# Mutating a minibinder against L-rhamnose mutarotase

Target, L-rhamnose mutarotase from Microbacteriaceae: MNRFCYTFELLPGTIALYEQEHEQVWPGVVDAMRAAGIQDYSLFRRGHTVIAWGQSTRPLDEAFAELDADPANRRWSAYIRRLMHDPLDENGELLFAPEIWRMP

Starting binder, 86 residues: GKILTKEELYELADKKAEKYNEEIREVLYAAFEKASELGLTKDEIEFVYSVFEARADNGGNAEALAELADDVIEMIKNGEKFRVFF

Backbone model:
Amino acid sequence: MNRFCYTFELLPGTIALYEQEHEQVWPGVVDAMRAAGIQDYSLFRRGHTVIAWGQSTRPLDEAFAELDADPANRRWSAYIRRLMHDPLDENGELLFAPEIWRMP
Amino acid sequence: GKILTKEELYELADKKAEKYNEEIREVLYAAFEKASELGLTKDEIEFVYSVFEARADNGGNAEALAELADDVIEMIKNGEKFRVFF
Repeated sequence: MNRFCYTFELLPGTIALYEQEHEQVWPGVVDAMRAAGIQDYSLFRRGHTVIAWGQSTRPLDEAFAELDADPANRRWSAYIRRLMHDPLDENGELLFAPEIWRMP
Repeated sequence: GKILTKEELYELADKKAEKYNEEIREVLYAAFEKASELGLTKDEIEFVYSVFEARADNGGNAEALAELADDVIEMIKNGEKFRVFF
């Protein structure tokens, strides 16, 4: 199981809309996540910081490449991206946080 | 990627616009015209439309659709990478 964590900031004034949109994520998005091998995905928010945590049955590069190519996910991502402030690094990658400690 | 002629652009827009009311049709035509003027390819314009359509199917009114189309066109024009976001 391949665990991951990444973060991003929401733009000013967008918290309520961001949370509201997740009450009913557009059709096909969750199906695409499951097909890519994503399990147990959660979004946490503190202030304007969102923390995404999840795990994948597949190598992460393969899972995220499949998601990047999926039409339902692409439409949702283009829409929801508008609420975010600079969510990618200088190489165009998600802001993954390396796991620095795991309880045995 | 293929750049659409004006004739091809309006043929595509007419086809997509058939299911919408007049207010939303006007927004769609304006979006296609803007995308074309900024040099977006056929595939990029079809992507802008796919986001537009998904938003319309999920409760978007004409104002929301206009704002979304503008934002997606500008993201493409500016070379923003689309990555998986949730």

Binder helices 3 and 4 lay against target Trp26 and an arginine-rich target helix spanning Asn73 to Arg82. The binder's C-terminal tail reached into a largely hydrophobic region that included target Met33, Tyr41, Leu67 and Met84.

All structures and changes in binding described here were computed, not measured. Each variant carried binder mutations and was compared with the parent sequence, the best design up to that point.

## 1. Leu68Met

Binder Leu68, in helix 4, rested against target Tyr79 and Arg82. Consider methionine here, which tended to worsen predicted binding. It touched only target Arg82, suggesting that branched leucine fitted better against the tyrosine.

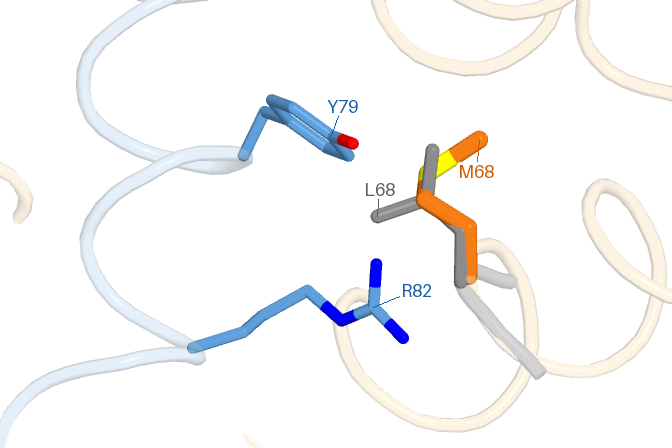
Leu68Met beside target Tyr79 and Arg82, with the old side chain gray, the new one orange and target residues blue. Dashes in these pictures mark polar contacts in a single prediction; the discussion ignores those that don't recur across predictions.

## 2. Arg83Thr

Arg83, in the binder's tail, formed salt bridges with target Asp68 and Glu93, touched Leu88 and hydrogen-bonded to the Gly92 backbone. One would expect this variant to bind more tightly than its parent, and it was carried forward. Threonine kept the target Leu88 contact and made a backbone hydrogen bond to target Ser77, while binder Lys81 took over the bond to target Gly92. The shorter side chain may have let the tail settle better, despite losing the salt bridges.

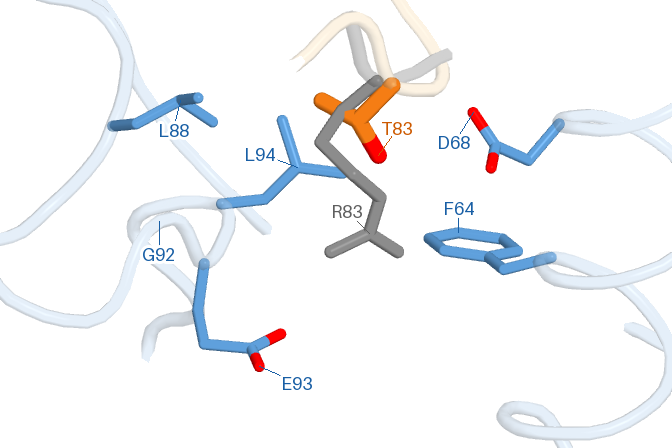
Arg83Thr with target Asp68, Leu88, Gly92 and Glu93.

## 3. Phe86His

The binder's terminal Phe86 nestled against target Val29, Met33 and Tyr41. All told, the variant was predicted to bind more weakly. Histidine gained a hydrogen bond to target Asn73 but lost Val29, probably a poor exchange for hydrophobic packing.

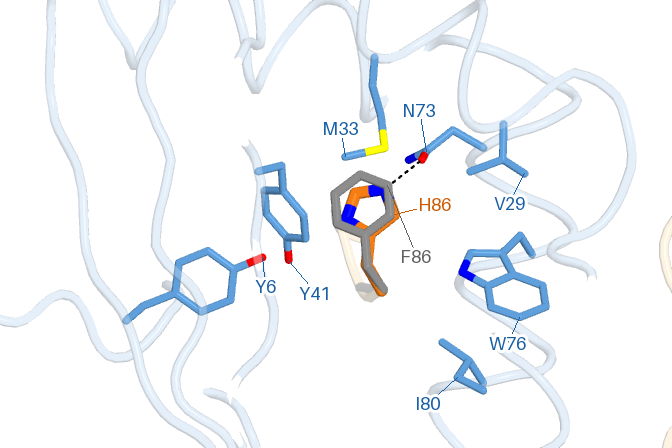
Phe86His among target Val29, Met33, Tyr41 and Asn73.

## 4. Val51Ile + Met75Pro + Glu80Gln + Phe85Asn

Binder Val51 touched target Arg75, binder Met75 skimmed the target helix, and binder Glu80 paired with target Arg81. Binder Phe85 sat among target Met84, Pro87, Leu88 and Leu94. For this variant, predicted affinity fell sharply. No reliable bound arrangement emerged. Proline in helix 4, a lost charge and a polar residue in hydrophobic surroundings were all plausible causes.

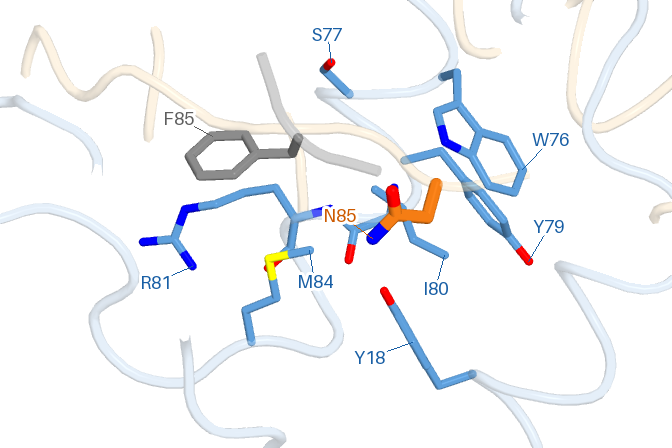
Phe85Asn overlaid on the parent's pose, near target Ser77, Arg81 and Met84.

## 5. Met75Gln

Binder Met75, in helix 4, only grazed target Ala78, Arg81 and Arg82. Glutamine here tended to worsen modelled binding. It made the same faint contacts, leaving the decline unexplained.

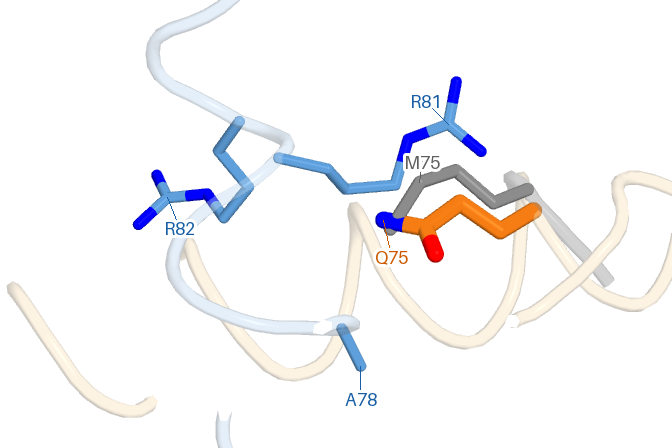
Met75Gln near target Ala78, Arg81 and Arg82.

## 6. Arg55Ala + Gly60Lys + Val84Ala + Phe86His

Binder Arg55, in helix 3, contacted target Trp26 and Tyr79, while the binder's loop residue Gly60 had no steady partner. In the tail, Val84 touched target Phe64 and Leu67, and Phe86 met target Val29, Met33 and Tyr41. One would expect this combination to bind more tightly, and it became the parent sequence.

Binder Lys60 formed a salt bridge with target Glu21 and touched target Tyr79, which binder Ala55 no longer reached. Binder Ala84 and Thr83 gained hydrogen bonds to target Asp68, and binder His86 to target Asn73. Histidine alone had been unfavorable, so the other mutations may have outweighed it, though none could be singled out here.

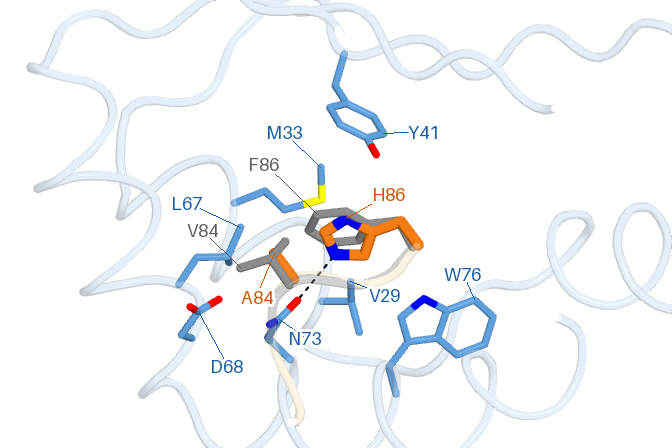
Phe86His + Val84Ala with target Met33, Tyr41, Leu67, Asp68 and Asn73.

## 7. Ala54Glu

Binder Ala54, in helix 3, lay against target Trp26 and Arg75. All told, predicted binding was about the same, and the parent stayed. Glutamate added a salt bridge to target Arg75, perhaps offset by contacts lost at binder Val51 and Asn58.

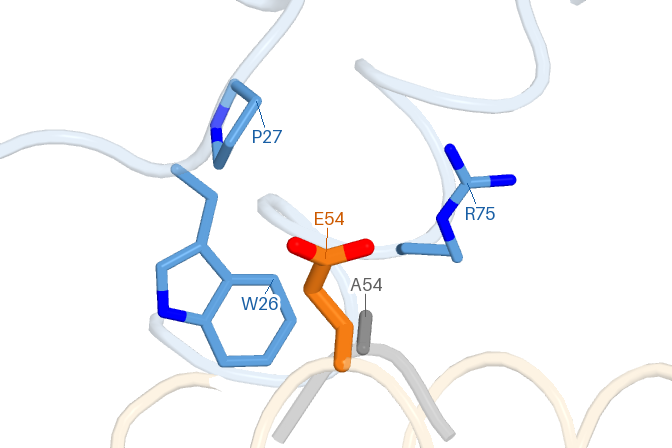
Ala54Glu beside target Trp26, Pro27 and Arg75.

## 8. Asp71Glu

Binder Asp71, in helix 4, formed a salt bridge with target Arg82. For this variant, computed affinity fell. The bridge survived, so the contacts offered no explanation, although a longer side chain may cost more to hold still.

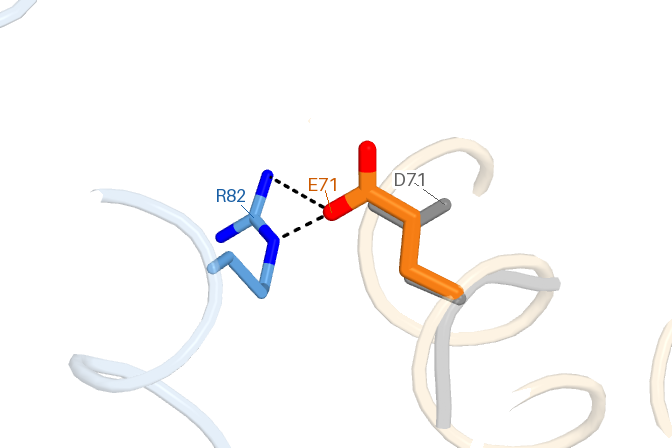
Asp71Glu facing target Arg82.

## 9. Glu67Asp

Binder Glu67, in helix 4, merely brushed target Arg82. Consider aspartate here, which tended to leave predicted binding alone and was not kept. Its contact was equally faint, as might be expected at the interface's edge.

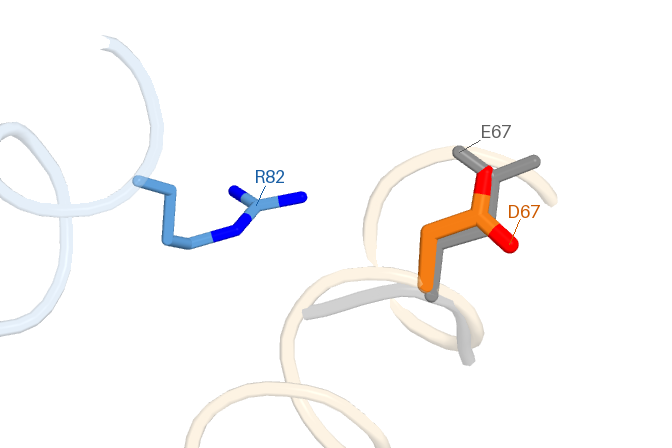
Glu67Asp near target Arg82.

## 10. Leu68Trp

Binder Leu68 still lay against target Tyr79 and Arg82. One would expect the tryptophan variant to bind far more weakly. The ring touched both residues, but binder Asp71 lost its packing against target Arg82, suggesting that the bulk disturbed this neighboring pair.

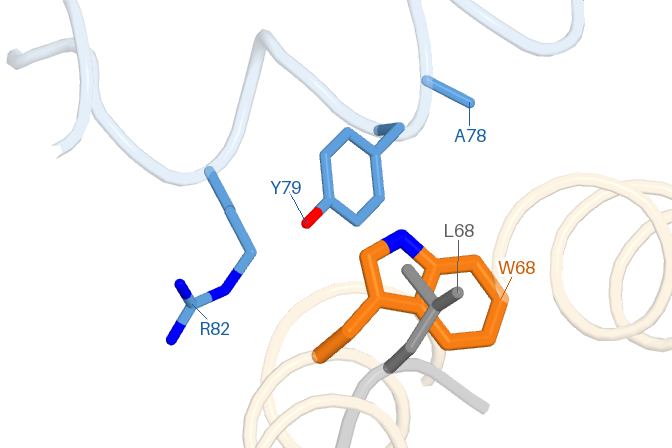
Leu68Trp with target Ala78, Tyr79 and Arg82.

## 11. Val51Ala

Binder Val51, in helix 3, pressed against target Arg75 and Ala78. All told, the variant bound more weakly in the model. Alanine scarcely reached either residue and probably left a gap.

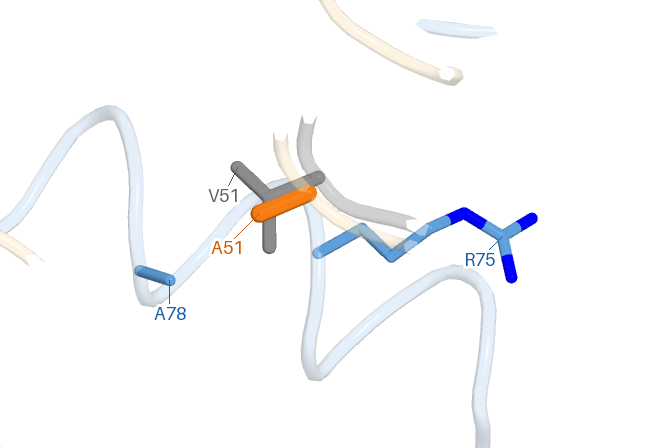
Val51Ala opposite target Arg75 and Ala78.

## 12. Phe85Tyr

Binder Phe85 contacted target Ser77, Arg81, Met84, Pro87, Leu88 and Leu94. For this variant, predicted affinity stayed about level, and phenylalanine remained. Tyrosine lost a backbone hydrogen bond to target Ser77 but kept the same packing, which apparently sufficed.

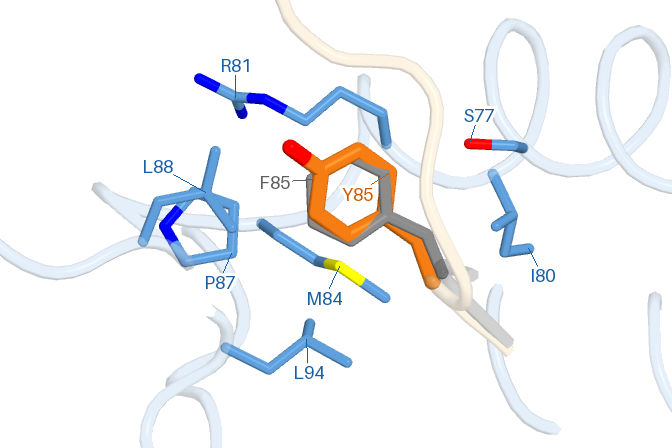
Phe85Tyr among target Ser77, Met84, Pro87, Leu88 and Leu94.

## 13. His86Val

Binder His86 touched target Met33 and Tyr41 and hydrogen-bonded to target Tyr18, His22 and Asn73. Valine tended to leave computed binding alone and was not adopted. It kept the packing but lost the bonds to target His22 and Asn73, suggesting that these added little in this parent.

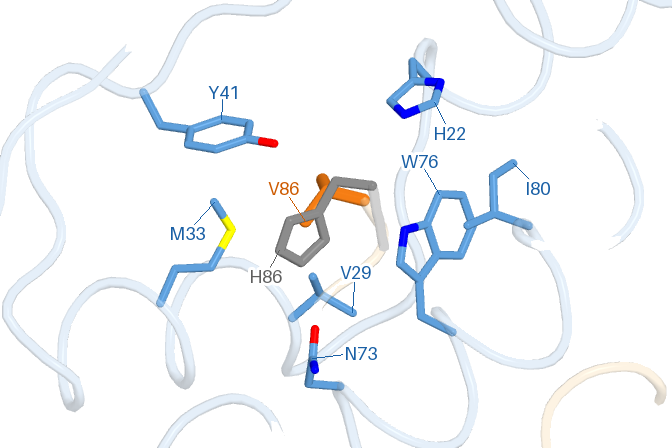
His86Val with target His22, Met33, Tyr41 and Asn73.

## 14. Lys60Met

Binder Lys60 paired with target Glu21 and leaned on target Tyr79. One would expect the methionine variant to bind more weakly. It retained the tyrosine contact without the salt bridge, which pointed to a contribution from lysine's charge.

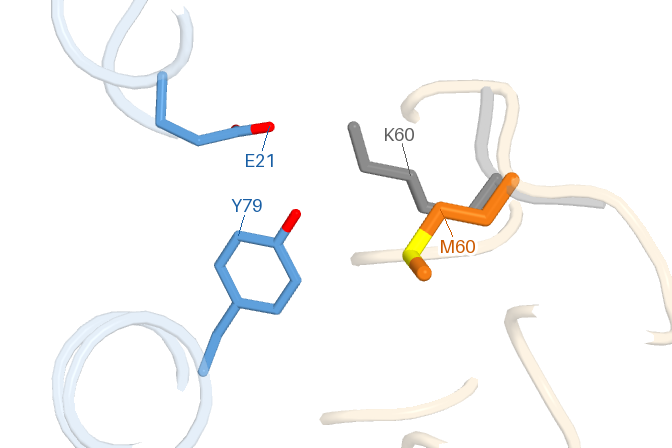
Lys60Met beside target Glu21 and Tyr79.

## 15. Asp71Ile

Binder Asp71 supplied a countercharge to target Arg82. All told, this variant was predicted to bind much more weakly. Isoleucine touched the arginine but could not form the bridge, and binder Leu68 lost its contact with that residue. Given the milder decline with glutamate, both charge and length seemed to matter.

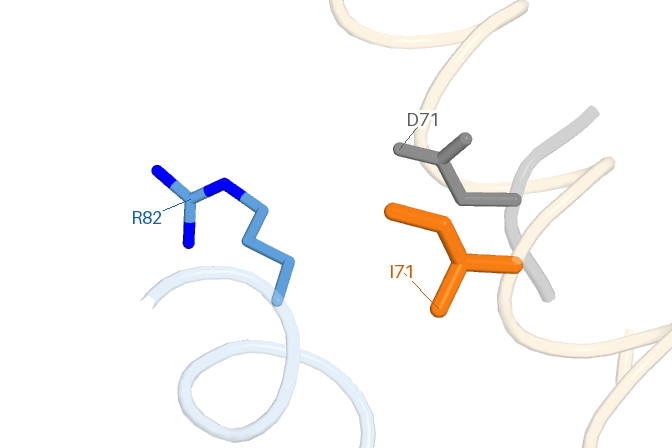
Asp71Ile facing target Arg82.

## 16. Phe85Ile

Binder Phe85 lay between the target helix at Ser77 and Arg81 and the target loop from Met84 to Leu94. For the isoleucine variant, predicted affinity rose, and it became the parent sequence. Isoleucine gave up target Arg81 and Leu88 but reached Tyr6 and Phe8 on a target strand, while binder Lys81 gained a backbone hydrogen bond to target Arg81. The branched shape may have seated the tail more deeply.

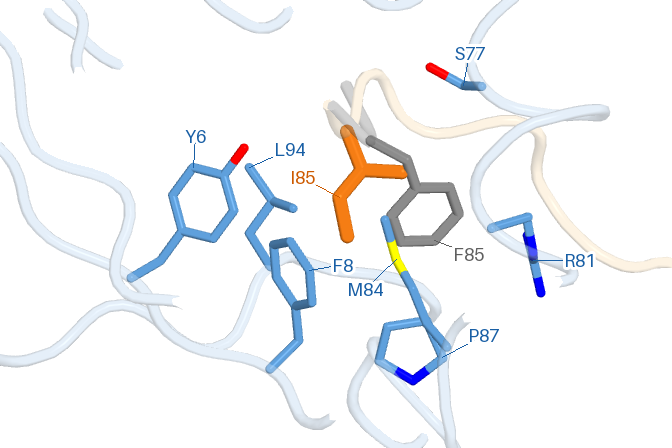
Phe85Ile among target Tyr6, Phe8, Met84, Pro87 and Leu94.

## 17. His86Ile

Binder His86 now also touched target Trp76 and hydrogen-bonded to target Tyr41. Consider isoleucine here, which tended to worsen predicted binding. It lost target Trp76 and the bonds to target His22, Tyr41 and Asn73, while binder Ile85 withdrew from target Tyr6 and Phe8. Since valine had been tolerated earlier, binder positions 85 and 86 may have been coupled.

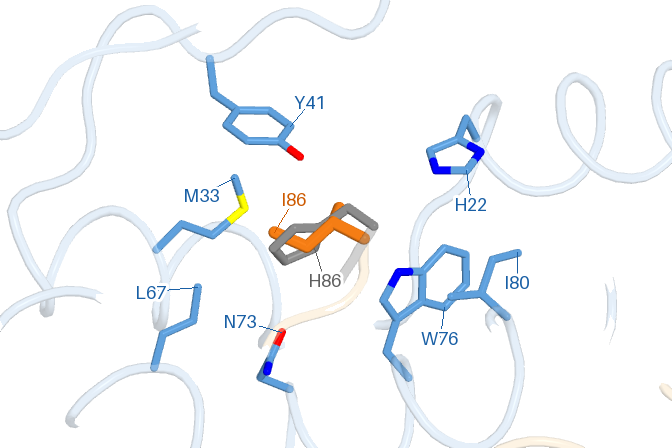
His86Ile with target His22, Tyr41, Asn73 and Trp76.

## 18. Glu67Ile + Leu68His + Val72Ile + Thr83Glu

In binder helix 4, Glu67 and Val72 grazed target Arg82 and Ala78 respectively, and Leu68 met target Tyr79 and Arg82. Binder Thr83 contacted target Leu88, Gly92 and Leu94. One would expect this variant to bind far more weakly. It could not be placed reliably on the target. Polar histidine at a packing position, or glutamate near target Asp68, may have contributed, but neither was tested alone.

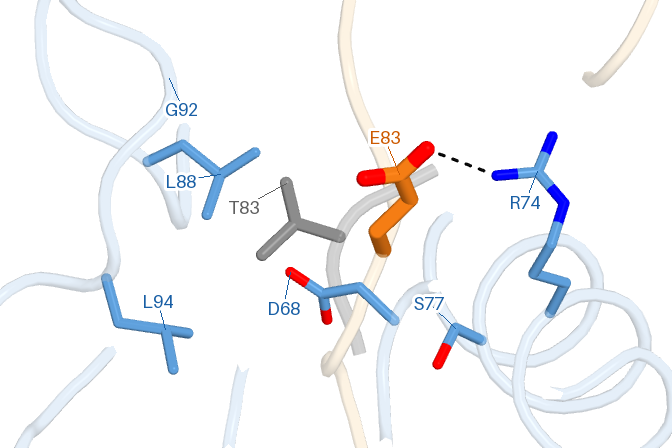
Thr83Glu near target Asp68, Leu88, Gly92 and Leu94.

## 19. Ala54Trp

Binder Ala54 now touched only target Trp26. All told, the variant bound more weakly in the model. Tryptophan also reached target Pro27 and Arg75, but binder Val51, Asn58 and Lys60 lost packing against target Ala78, Trp26 and Tyr79 respectively. Its bulk probably displaced its neighbors.

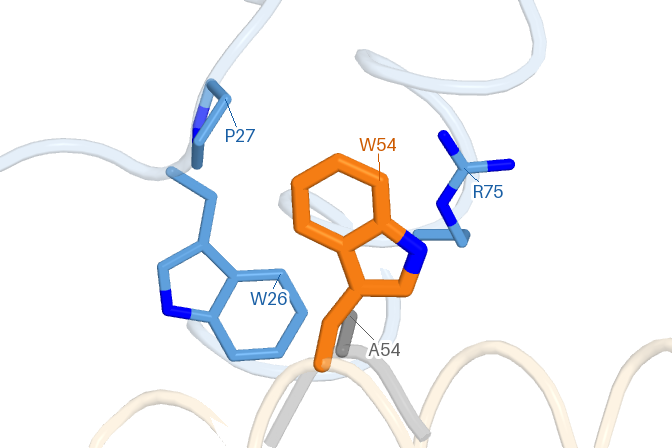
Ala54Trp beside target Trp26, Pro27 and Arg75.

## The resulting design

Variant 16 was the best overall and was predicted to bind far better than the start. It carried Arg55Ala + Gly60Lys + Arg83Thr + Val84Ala + Phe85Ile + Phe86His.

Final sequence: GKILTKEELYELADKKAEKYNEEIREVLYAAFEKASELGLTKDEIEFVYSVFEAAADNGKNAEALAELADDVIEMIKNGEKFTAIH

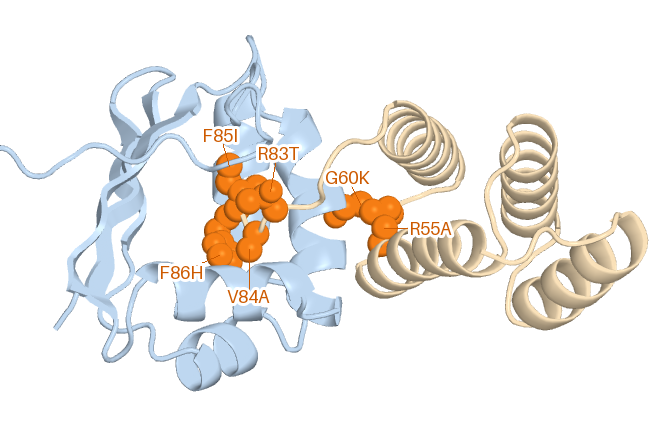
The final complex, with the target pale blue, the binder pale orange and the side chains that differ from the start as orange spheres.

## What this target wants from a binder

Along the binder's helices, the predictions favored moderately sized hydrophobic residues, Val51 and Leu68, against the target helix, and tolerated alanine or glutamate at position 54. They also favored specific charge pairs: binder Asp71 with target Arg82, and binder Lys60 with target Glu21.

In the binder's tail, they preferred compact Thr83 and hydrophobic, branched Ile85. Position 86 depended on context: phenylalanine beat histidine early, while histidine beat isoleucine beside Ile85.

The predictions disfavored tryptophan at binder positions 54 and 68, methionine at 68, glutamine at 75, shrinking Val51, lengthening Asp71, and removing the charge at 60 or 71.